# Side-chain swaps in a minibinder against a nuclear transport factor 2 family protein

The target is a nuclear transport factor 2 family protein from Oceanospirillales.

Target sequence: MTSIENAVNNLQVLCRAGNVDKLQAECFTPQAMICGEGAPGIASGEATIREVLGYVLEATPNLSISITQAQEITPSVVSTWLQWSCPSDEGPIEFRSLAVWKKVDETWKIVSDMYGLGRF

Starting binder sequence: GPEAAAEFLERLADGDSGGVEYLAKGLTKPNKKLAKEMAKELKKAKNKEEVKKIVKKYKEKAKKSEPDPDARKYFIQAINSVEFLGLFFFYFN

Modelled complex:
Amino acid sequence: MTSIENAVNNLQVLCRAGNVDKLQAECFTPQAMICGEGAPGIASGEATIREVLGYVLEATPNLSISITQAQEITPSVVSTWLQWSCPSDEGPIEFRSLAVWKKVDETWKIVSDMYGLGRF
Amino acid sequence: GPEAAAEFLERLADGDSGGVEYLAKGLTKPNKKLAKEMAKELKKAKNKEEVKKIVKKYKEKAKKSEPDPDARKYFIQAINSVEFLGLFFFYFN
């Protein structure tokens, strides 16, 4: 059974690897929803989520992700307050998110993520 | 998209900076003026290339007009964050 810490590390590894299809298949449920600062609405549906993830990987190469806080809601549902940081020419671009994870076949996958610019 | 990026920049310039207070360190009086000018241009941007040109223009203006290296650094970080928002919206359209 993979810990939530291992799941977040895998998310970071896959984001850095730049393979959108693998990132989506391993880290997100098919019903995942993403929303946040600047979004026109809640993104849902596999094609739309793929586009969102593709943009994130294109816009924020070499990003790092750390858990600020995690909360076990049930043995199969965890929320994580994630700090994202991407190197840039005068210091990092930083954004934050709340991700809700569901355990699927002994792995953790994101069912919802909401993000905004800034740091905790 | 570019409207969301403009709104973020306007809010930051007006002191509404929850979670991004460290970027507000770059909003000296001259940089607040540049931020508001940049926001106006962003609201008119029609595509990703125009957003990128606006970002480049205002980074160059900040480098020339802000003598304090810390304020310049934080203002450029704010511009980079604005670029992230400004390009995102085109992905859905």
């Amino acid at each position: 059974m993979t810990s939530i810490e291992n799941a977040v590390n895998n998310l970071q590894v896959l984001c850095r690897a730049g393979n959108v299809d693998k990132l989506q298949a391993e880290c997100f449920t098919p019903q995942a929803m993403i929303c946040g600062e600047g979004a026109p609405g809640i993104a849902s549906g596999e094609a739309t989520i793929r586009e969102v993830l593709g943009y994130v990987l294109e816009a924020t190469p070499n990003l790092s992700i750390s858990i600020t806080q995690a909360q076990e809601i049930t043995p199969s549902v965890v929320s994580t307050w994630l700090q994202w940081s991407c190197p840039s020419d005068e210091g990092p671009i930083e954004f934050r998110s709340l991700a809700v994870w569901k355990k699927v076949d002994e792995t953790w996958k994101i069912v919802s993520d909401m993000y905004g610019l800034g740091r905790f | 998209g570019p409207e969301a990026a403009a709104e973020f920049l306007e809010r930051l310039a007006d002191g509404d900076s929850g979670g991004v207070e460290y970027l507000a360190k770059g909003l000296t009086k001259p940089n607040k003026k540049l931020a508001k000018e940049m926001a106006k241009e962003l609201k008119k941007a029609k595509n990703k290339e125009e957003v990128k040109k606006i970002v480049k223009k205002y980074k160059e203006k900040a480098k020339k007009s802000e003598p304090d290296p810390d304020a310049r650094k934080y203002f450029i970080q704010a511009i980079n964050s604005v670029e992230f928002l400004g390009l995102f919206f085109f992905y859905f359209n």

All structures and outcomes here are a model's predictions, plausible but untested by experiment.

## Variant 1: F84W and F88H

What happens when two binder phenylalanines, in helix 5 and the following loop, become tryptophan and histidine?

Result: Predicted affinity is about unchanged, and the starting design remains the parent sequence. F84 touches target Y55, A59 and T60, whereas the larger W84 keeps T60 and reaches I93, F95, Y115 and L117. H88 trades target Y55 and Y115 for V56, and both positions lose their backbone hydrogen bonds to Y55. Gains and losses may cancel.

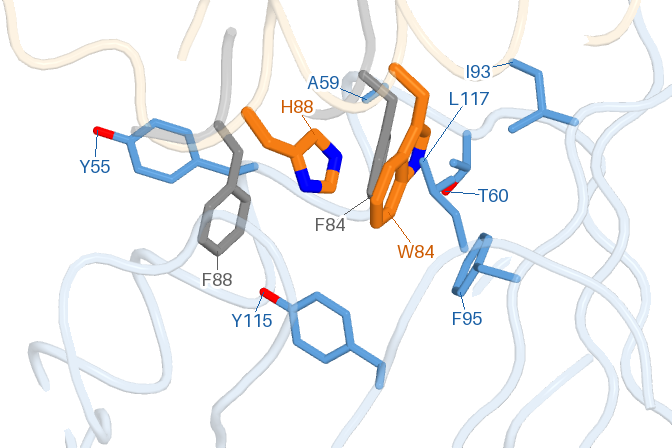
F84W and F88H near target Y55, T60, I93, F95 and Y115, with old side chains gray, new ones orange and target residues blue. Throughout, dashed lines are the polar contacts of just the one model drawn; some don't hold up in repeat predictions, and the text doesn't count them.

## Variant 2: S81E and F84L

How does helix 5 fare with glutamate replacing a small serine and leucine replacing an aromatic ring?

Result: Computed binding goes up, and both swaps enter the parent sequence. S81 touches only target L117, while the longer E81 also meets E94 and hydrogen bonds to the backbone of E94 and G118. L84 leaves target Y55, A59 and T60 for I93 and F95. The new hydrogen bonds may help, but this pair alone cannot assign credit.

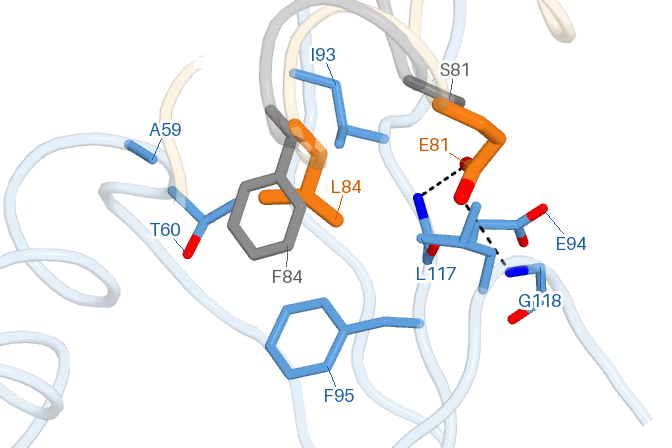
S81E and F84L with target I93, E94, F95, L117 and G118.

## Variant 3: E81Q

Does it matter whether binder position 81 carries an acid or a similarly sized amide?

Result: The amide is predicted to bind more weakly, so E81 stays. Q81 retains the contacts with target E94 but loses L117 and the hydrogen bond to the G118 backbone. A carboxylate has two oxygens to accept hydrogen bonds, which may suit this stretch of target backbone better.

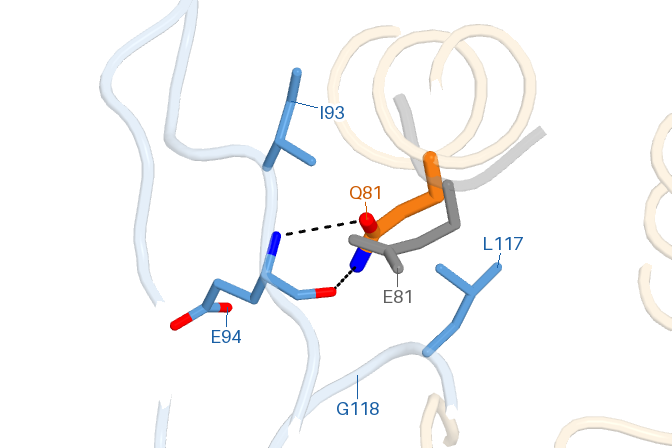
E81Q beside target I93, E94, L117 and G118.

## Variant 4: Y22I

What follows when a tyrosine in helix 2 becomes a branched isoleucine?

Result: This is a large predicted loss, and the swap is dropped. Y22 lies against target R119 and hydrogen bonds to its backbone. With I22, the model cannot place the binder reliably. Isoleucine has neither a flat ring to lay along arginine nor a hydroxyl, a plausible cause.

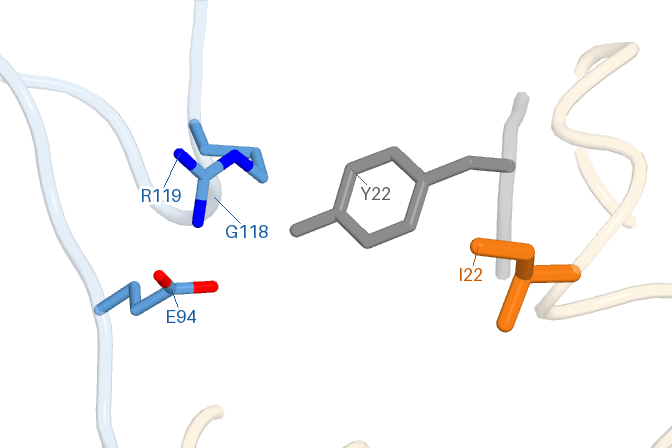
Y22I with target E94, G118 and R119.

## Variant 5: Y22L and L87I

What about leucine at binder position 22, together with isoleucine at 87 in helix 5?

Result: Predicted affinity falls sharply, leaving the parent sequence in place. In the parent, Y22 meets target R119 and L87 touches target A59. The variant has no dependable bound arrangement from which to read new contacts. Variant 4 makes the missing tyrosine a suspect, though L87I may contribute.

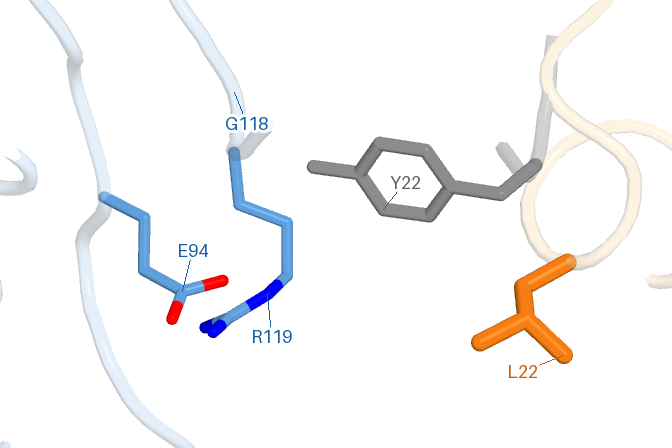
Y22L near target E94, G118 and R119.

## Variant 6: L84F

With E81 present, what does returning phenylalanine to binder position 84 do?

Result: The swap is computed to be favorable and is carried forward. F84 keeps leucine's contacts with target I93 and F95, adds Y55, A59, T60 and L117, and hydrogen bonds through its own backbone to Y55. The ring appears to fill this largely hydrophobic patch more completely. The parent sequence now differs from the start only by S81E, which isolates that swap as a predicted gain.

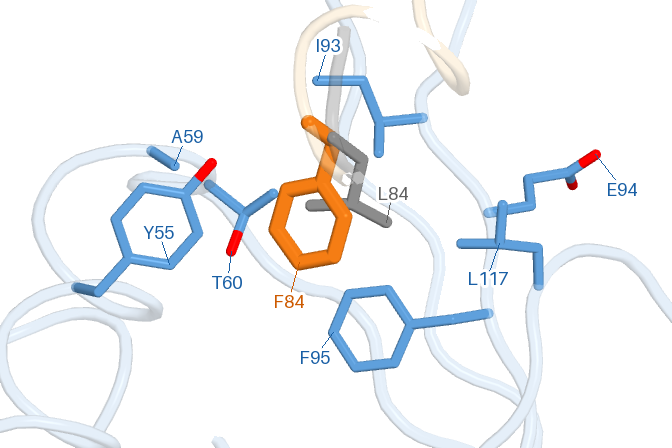
L84F among target Y55, A59, T60, I93, F95 and L117.

## Variant 7: F84M and L85V

How do a flexible methionine and a shorter valine perform side by side in helix 5?

Result: Computed binding goes down steeply, and neither is kept. In the parent sequence, F84 spans the patch from target Y55 to F95, and L85 touches target E37 and L117. The variant yields no trustworthy complex. Trimming adjacent hydrophobic side chains may remove too much packing, but their effects cannot be separated.

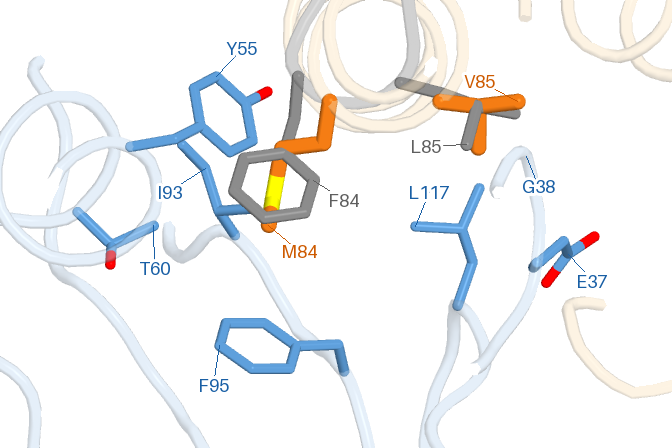
F84M and L85V with target E37, Y55, I93, F95 and L117.

## Variant 8: F89R

What is the effect of arginine in place of a phenylalanine in the binder's terminal loop?

Result: Predicted affinity falls, so F89 remains. Its ring rests on target A39, P40 and V52, whereas R89 finds no lasting partner. These nonpolar side chains probably offer a charged group little in return for leaving water.

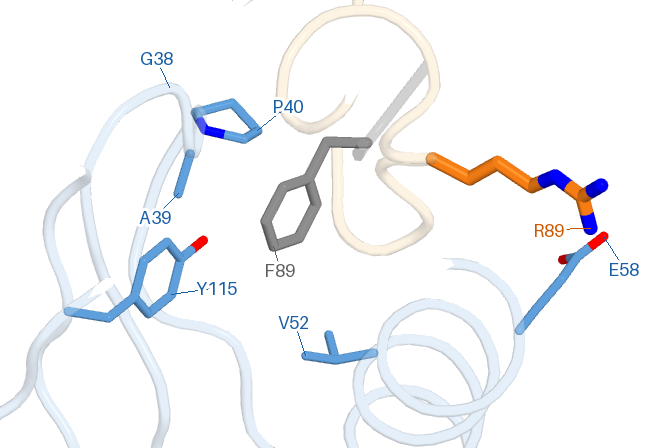
F89R near target A39, P40, V52 and E58.

## Variant 9: Q77T

How does the binder respond when a glutamine in helix 5 is shortened to threonine?

Result: The swap brings a predicted loss and is set aside. Q77 lies against target G91 and P92, while T77 instead hydrogen bonds to the E90 backbone. Nearby, binder N80 loses its hydrogen bonds to the backbone of target E90 and G91. The new bond seems not to repay the disruption around it.

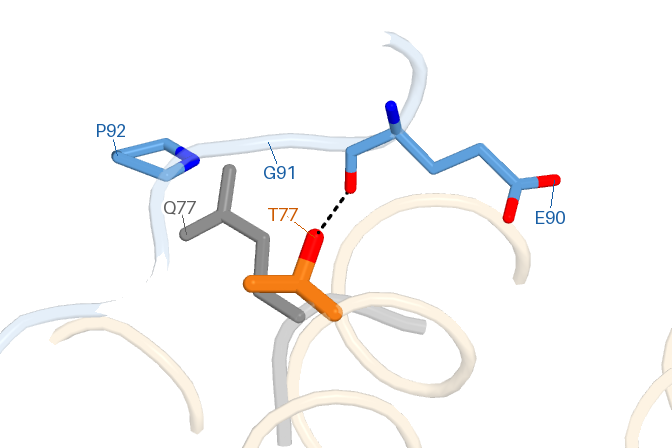
Q77T beside target E90, G91 and P92.

## Variant 10: G19D and F84L

What if a binder loop glycine becomes aspartate while position 84 returns to leucine?

Result: The pair is computed to be strongly unfavorable and is discarded. D19 forms a salt bridge with target R96, replacing glycine's backbone-to-backbone hydrogen bond with R119. L84 retains only target F95 and L117. F84L alone would undo the more modest predicted gain of variant 6, so G19D probably adds a cost despite its salt bridge.

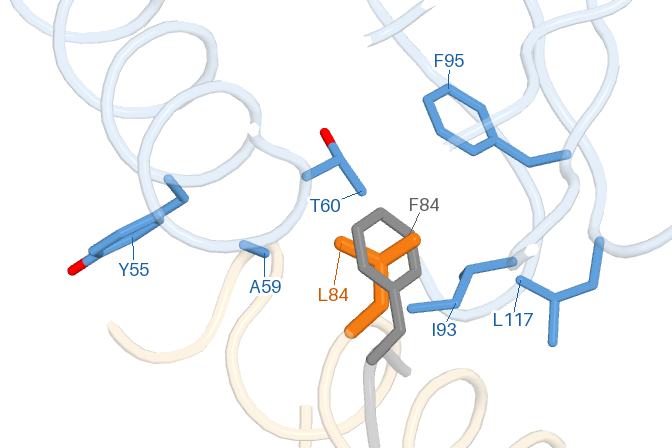
F84L with target Y55, A59, T60, I93, F95 and L117.

## Variant 11: F84Y

What does adding a hydroxyl to the ring at binder position 84 do?

Result: The variant is predicted to bind much more weakly, and F84 stays. Y84 still touches target A59, T60, I93, F95 and L117, but loses both packing and the backbone hydrogen bond with Y55, which now bonds to the backbone of binder L87 and F88. Accommodating a polar hydroxyl in a hydrophobic patch may be costly and may shift the helix.

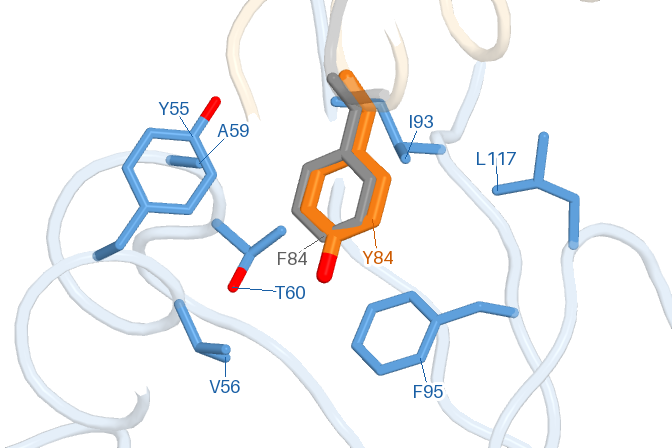
F84Y among target Y55, A59, T60, I93, F95 and L117.

## Variant 12: G18S and Q77E

What comes of serine at binder loop position 18 combined with glutamate at 77 in helix 5?

Result: Predicted affinity rises, and both swaps join the parent sequence. G18 only grazes target R96, and S18 makes no persistent contact. E77 meets target G91 and P92 just as glutamine does. Elsewhere, binder Y22 exchanges a hydrogen bond to target E94 for packing against it. These contacts do not explain the gain, and neither swap can be credited alone.

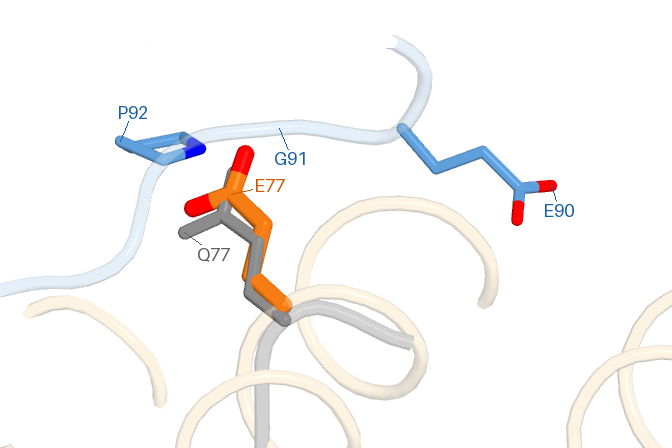
Q77E next to target E90, G91 and P92.

## Variant 13: K25R

Does exchanging one positive side chain for another in helix 2 make a difference?

Result: Computed binding holds about level, so the parent sequence keeps K25. Neither residue engages the target consistently, and preserving the charge at such a position probably changes little.

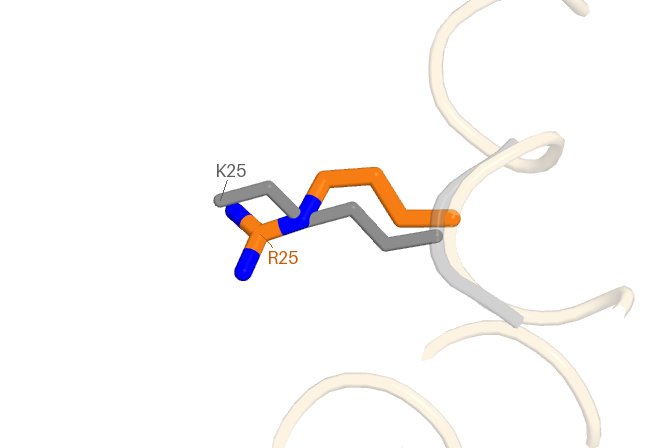
K25R, with no target residue close enough to be drawn.

## Variant 14: L87G

What happens when the leucine at the end of helix 5 loses its side chain?

Result: There is no clear predicted change, and L87 is retained. Leucine rests against target Y55, which glycine merely brushes, while binder K48 gains a salt bridge with target E58. Either the leucine contact is worth little or the salt bridge compensates.

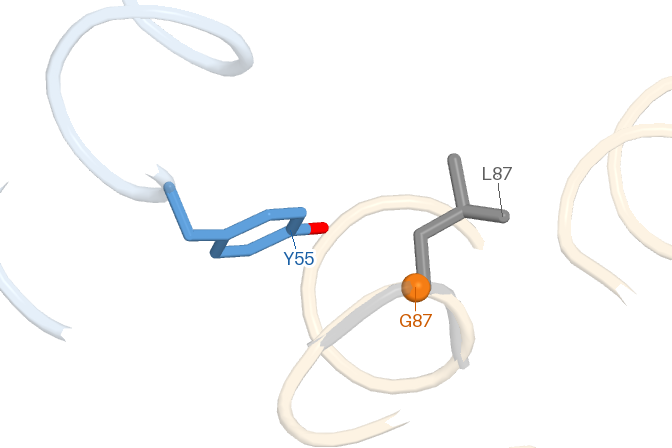
L87G beside target Y55.

## Variant 15: F84L

How does leucine at binder position 84 fare now that S18 and E77 are present?

Result: The swap is computed to be unfavorable and is not adopted. L84 holds target I93 and F95 but gives up Y55, A59, T60 and L117. Binder G19 also loses its backbone hydrogen bond with target R119. As in variant 6, the broader reach of phenylalanine seems to matter.

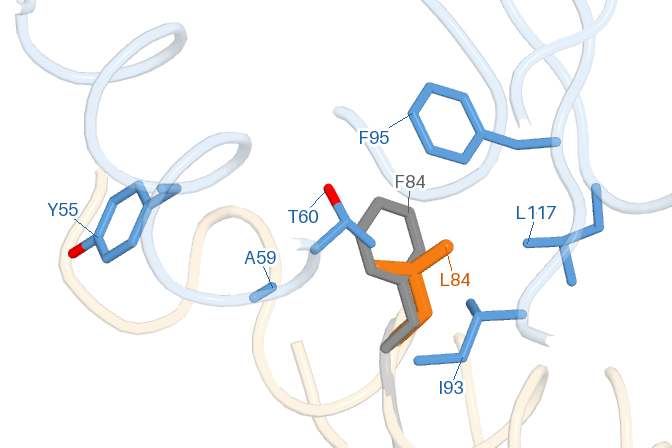
F84L near target Y55, A59, T60, I93, F95 and L117.

## Variant 16: F8Y and K59H

What do tyrosine in helix 1 and histidine in helix 4 do together?

Result: They produce a large predicted loss, and the parent sequence stands. Y8 touches target L117 as F8 does. H59 still meets target E90 but lacks lysine's salt bridge, consistent with histidine being mostly uncharged at neutral pH. The lost charge pair, a hydroxyl near nonpolar L117, or both could be responsible.

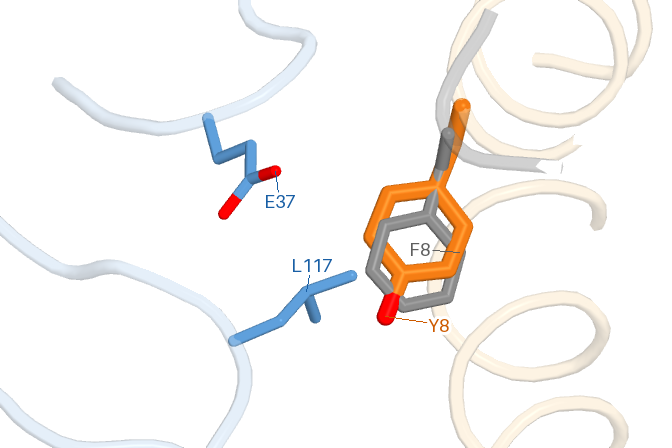
F8Y with target E37 and L117.

## Variant 17: N80S and F89L

How do smaller side chains perform at position 80 in helix 5 and 89 in the terminal loop?

Result: Computed binding goes far down, so both swaps are dropped. N80 hydrogen bonds to the backbone of target E90 and G91, whereas S80 only skims E90 and I93. L89 keeps phenylalanine's contacts with target A39 and P40 and adds G38. The lost hydrogen bonds look the likelier cause, although N80S is not tested alone.

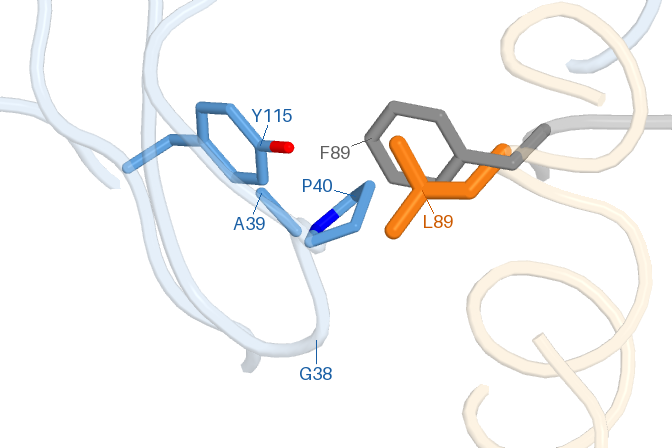
F89L beside target G38, A39, P40 and Y115.

## Variant 18: F89E

What does a negative charge do at binder position 89?

Result: This variant is predicted to bind more weakly, and F89 is kept. The ring covers target A39 and P40, while E89 scarcely reaches P40. Since arginine also gives a predicted loss here, the problem is probably lost nonpolar packing rather than the sign of the charge.

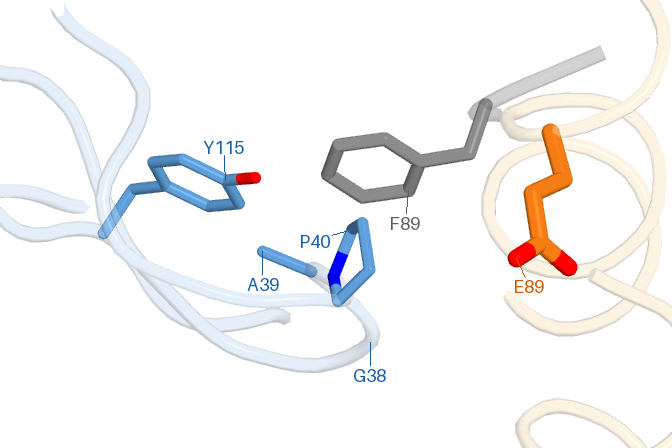
F89E near target G38, A39, P40 and Y115.

## Variant 19: Y22S and Y91N

What happens when tyrosines in helix 2 and the terminal loop become small polar residues?

Result: Predicted affinity falls steeply, and neither swap is kept. Y22 lies against target E94, G118 and R119, all of which S22 abandons. Binder position 91 has no stable target contact before or after. Together with variants 4 and 5, this suggests that losing Y22 is the main cost.

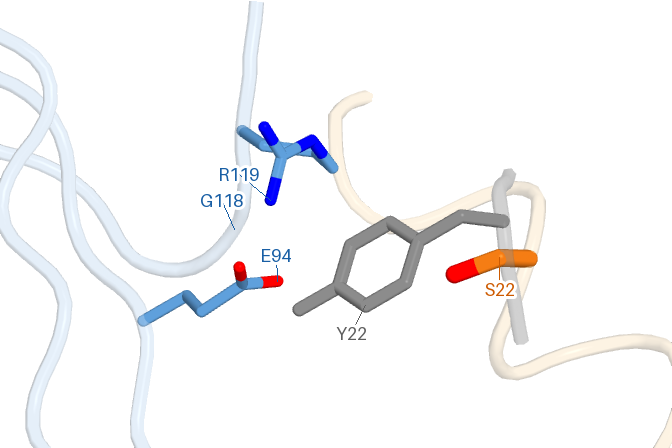
Y22S with target E94, G118 and R119.

## The final design: G18S, Q77E and S81E

Variant 12 is the best design overall and is predicted to bind much more tightly than the start.

Final binder sequence: GPEAAAEFLERLADGDSSGVEYLAKGLTKPNKKLAKEMAKELKKAKNKEEVKKIVKKYKEKAKKSEPDPDARKYFIEAINEVEFLGLFFFYFN

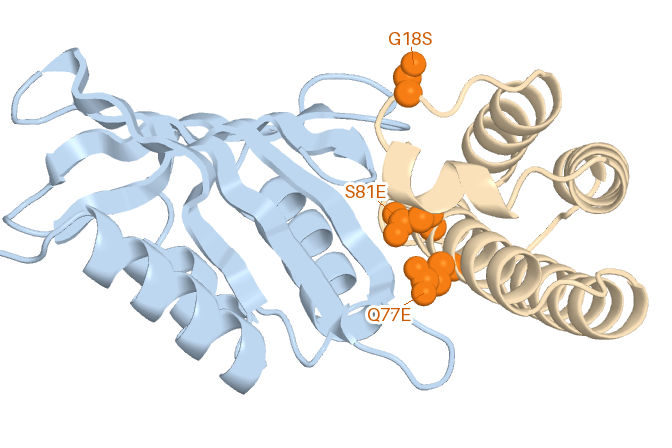
The whole final complex, with the target pale blue, the binder pale orange and side chains that differ from the start as orange spheres.

## What this target wants from a binder

The predictions favor two aromatic anchors. Phenylalanine at binder position 84 spans target Y55, A59, T60, I93, F95 and L117, and tyrosine at 22 lies along target E94, G118 and R119. Binder F8, L85, F88 and F92 extend the packing, and position 89 appears to need a nonpolar side chain against target A39 and P40.

Favored polar contacts largely involve the target's backbone. Glutamate at binder position 81 bonds to target E94, asparagine at 80 to target E90 and G91, and glycine at 19 to target R119. Binder K59 adds a salt bridge with target E90. Binder S18 and E77 are favored as a pair, while positions 25 and 87 tolerate the swaps tried.

The predictions argue against leucine or tyrosine at 84, removing the ring at 22, either charge at 89, glutamine at 81 and threonine at 77. They also disfavor G19D, F8Y, K59H, N80S, F84M and L85V, though each appears only alongside another swap.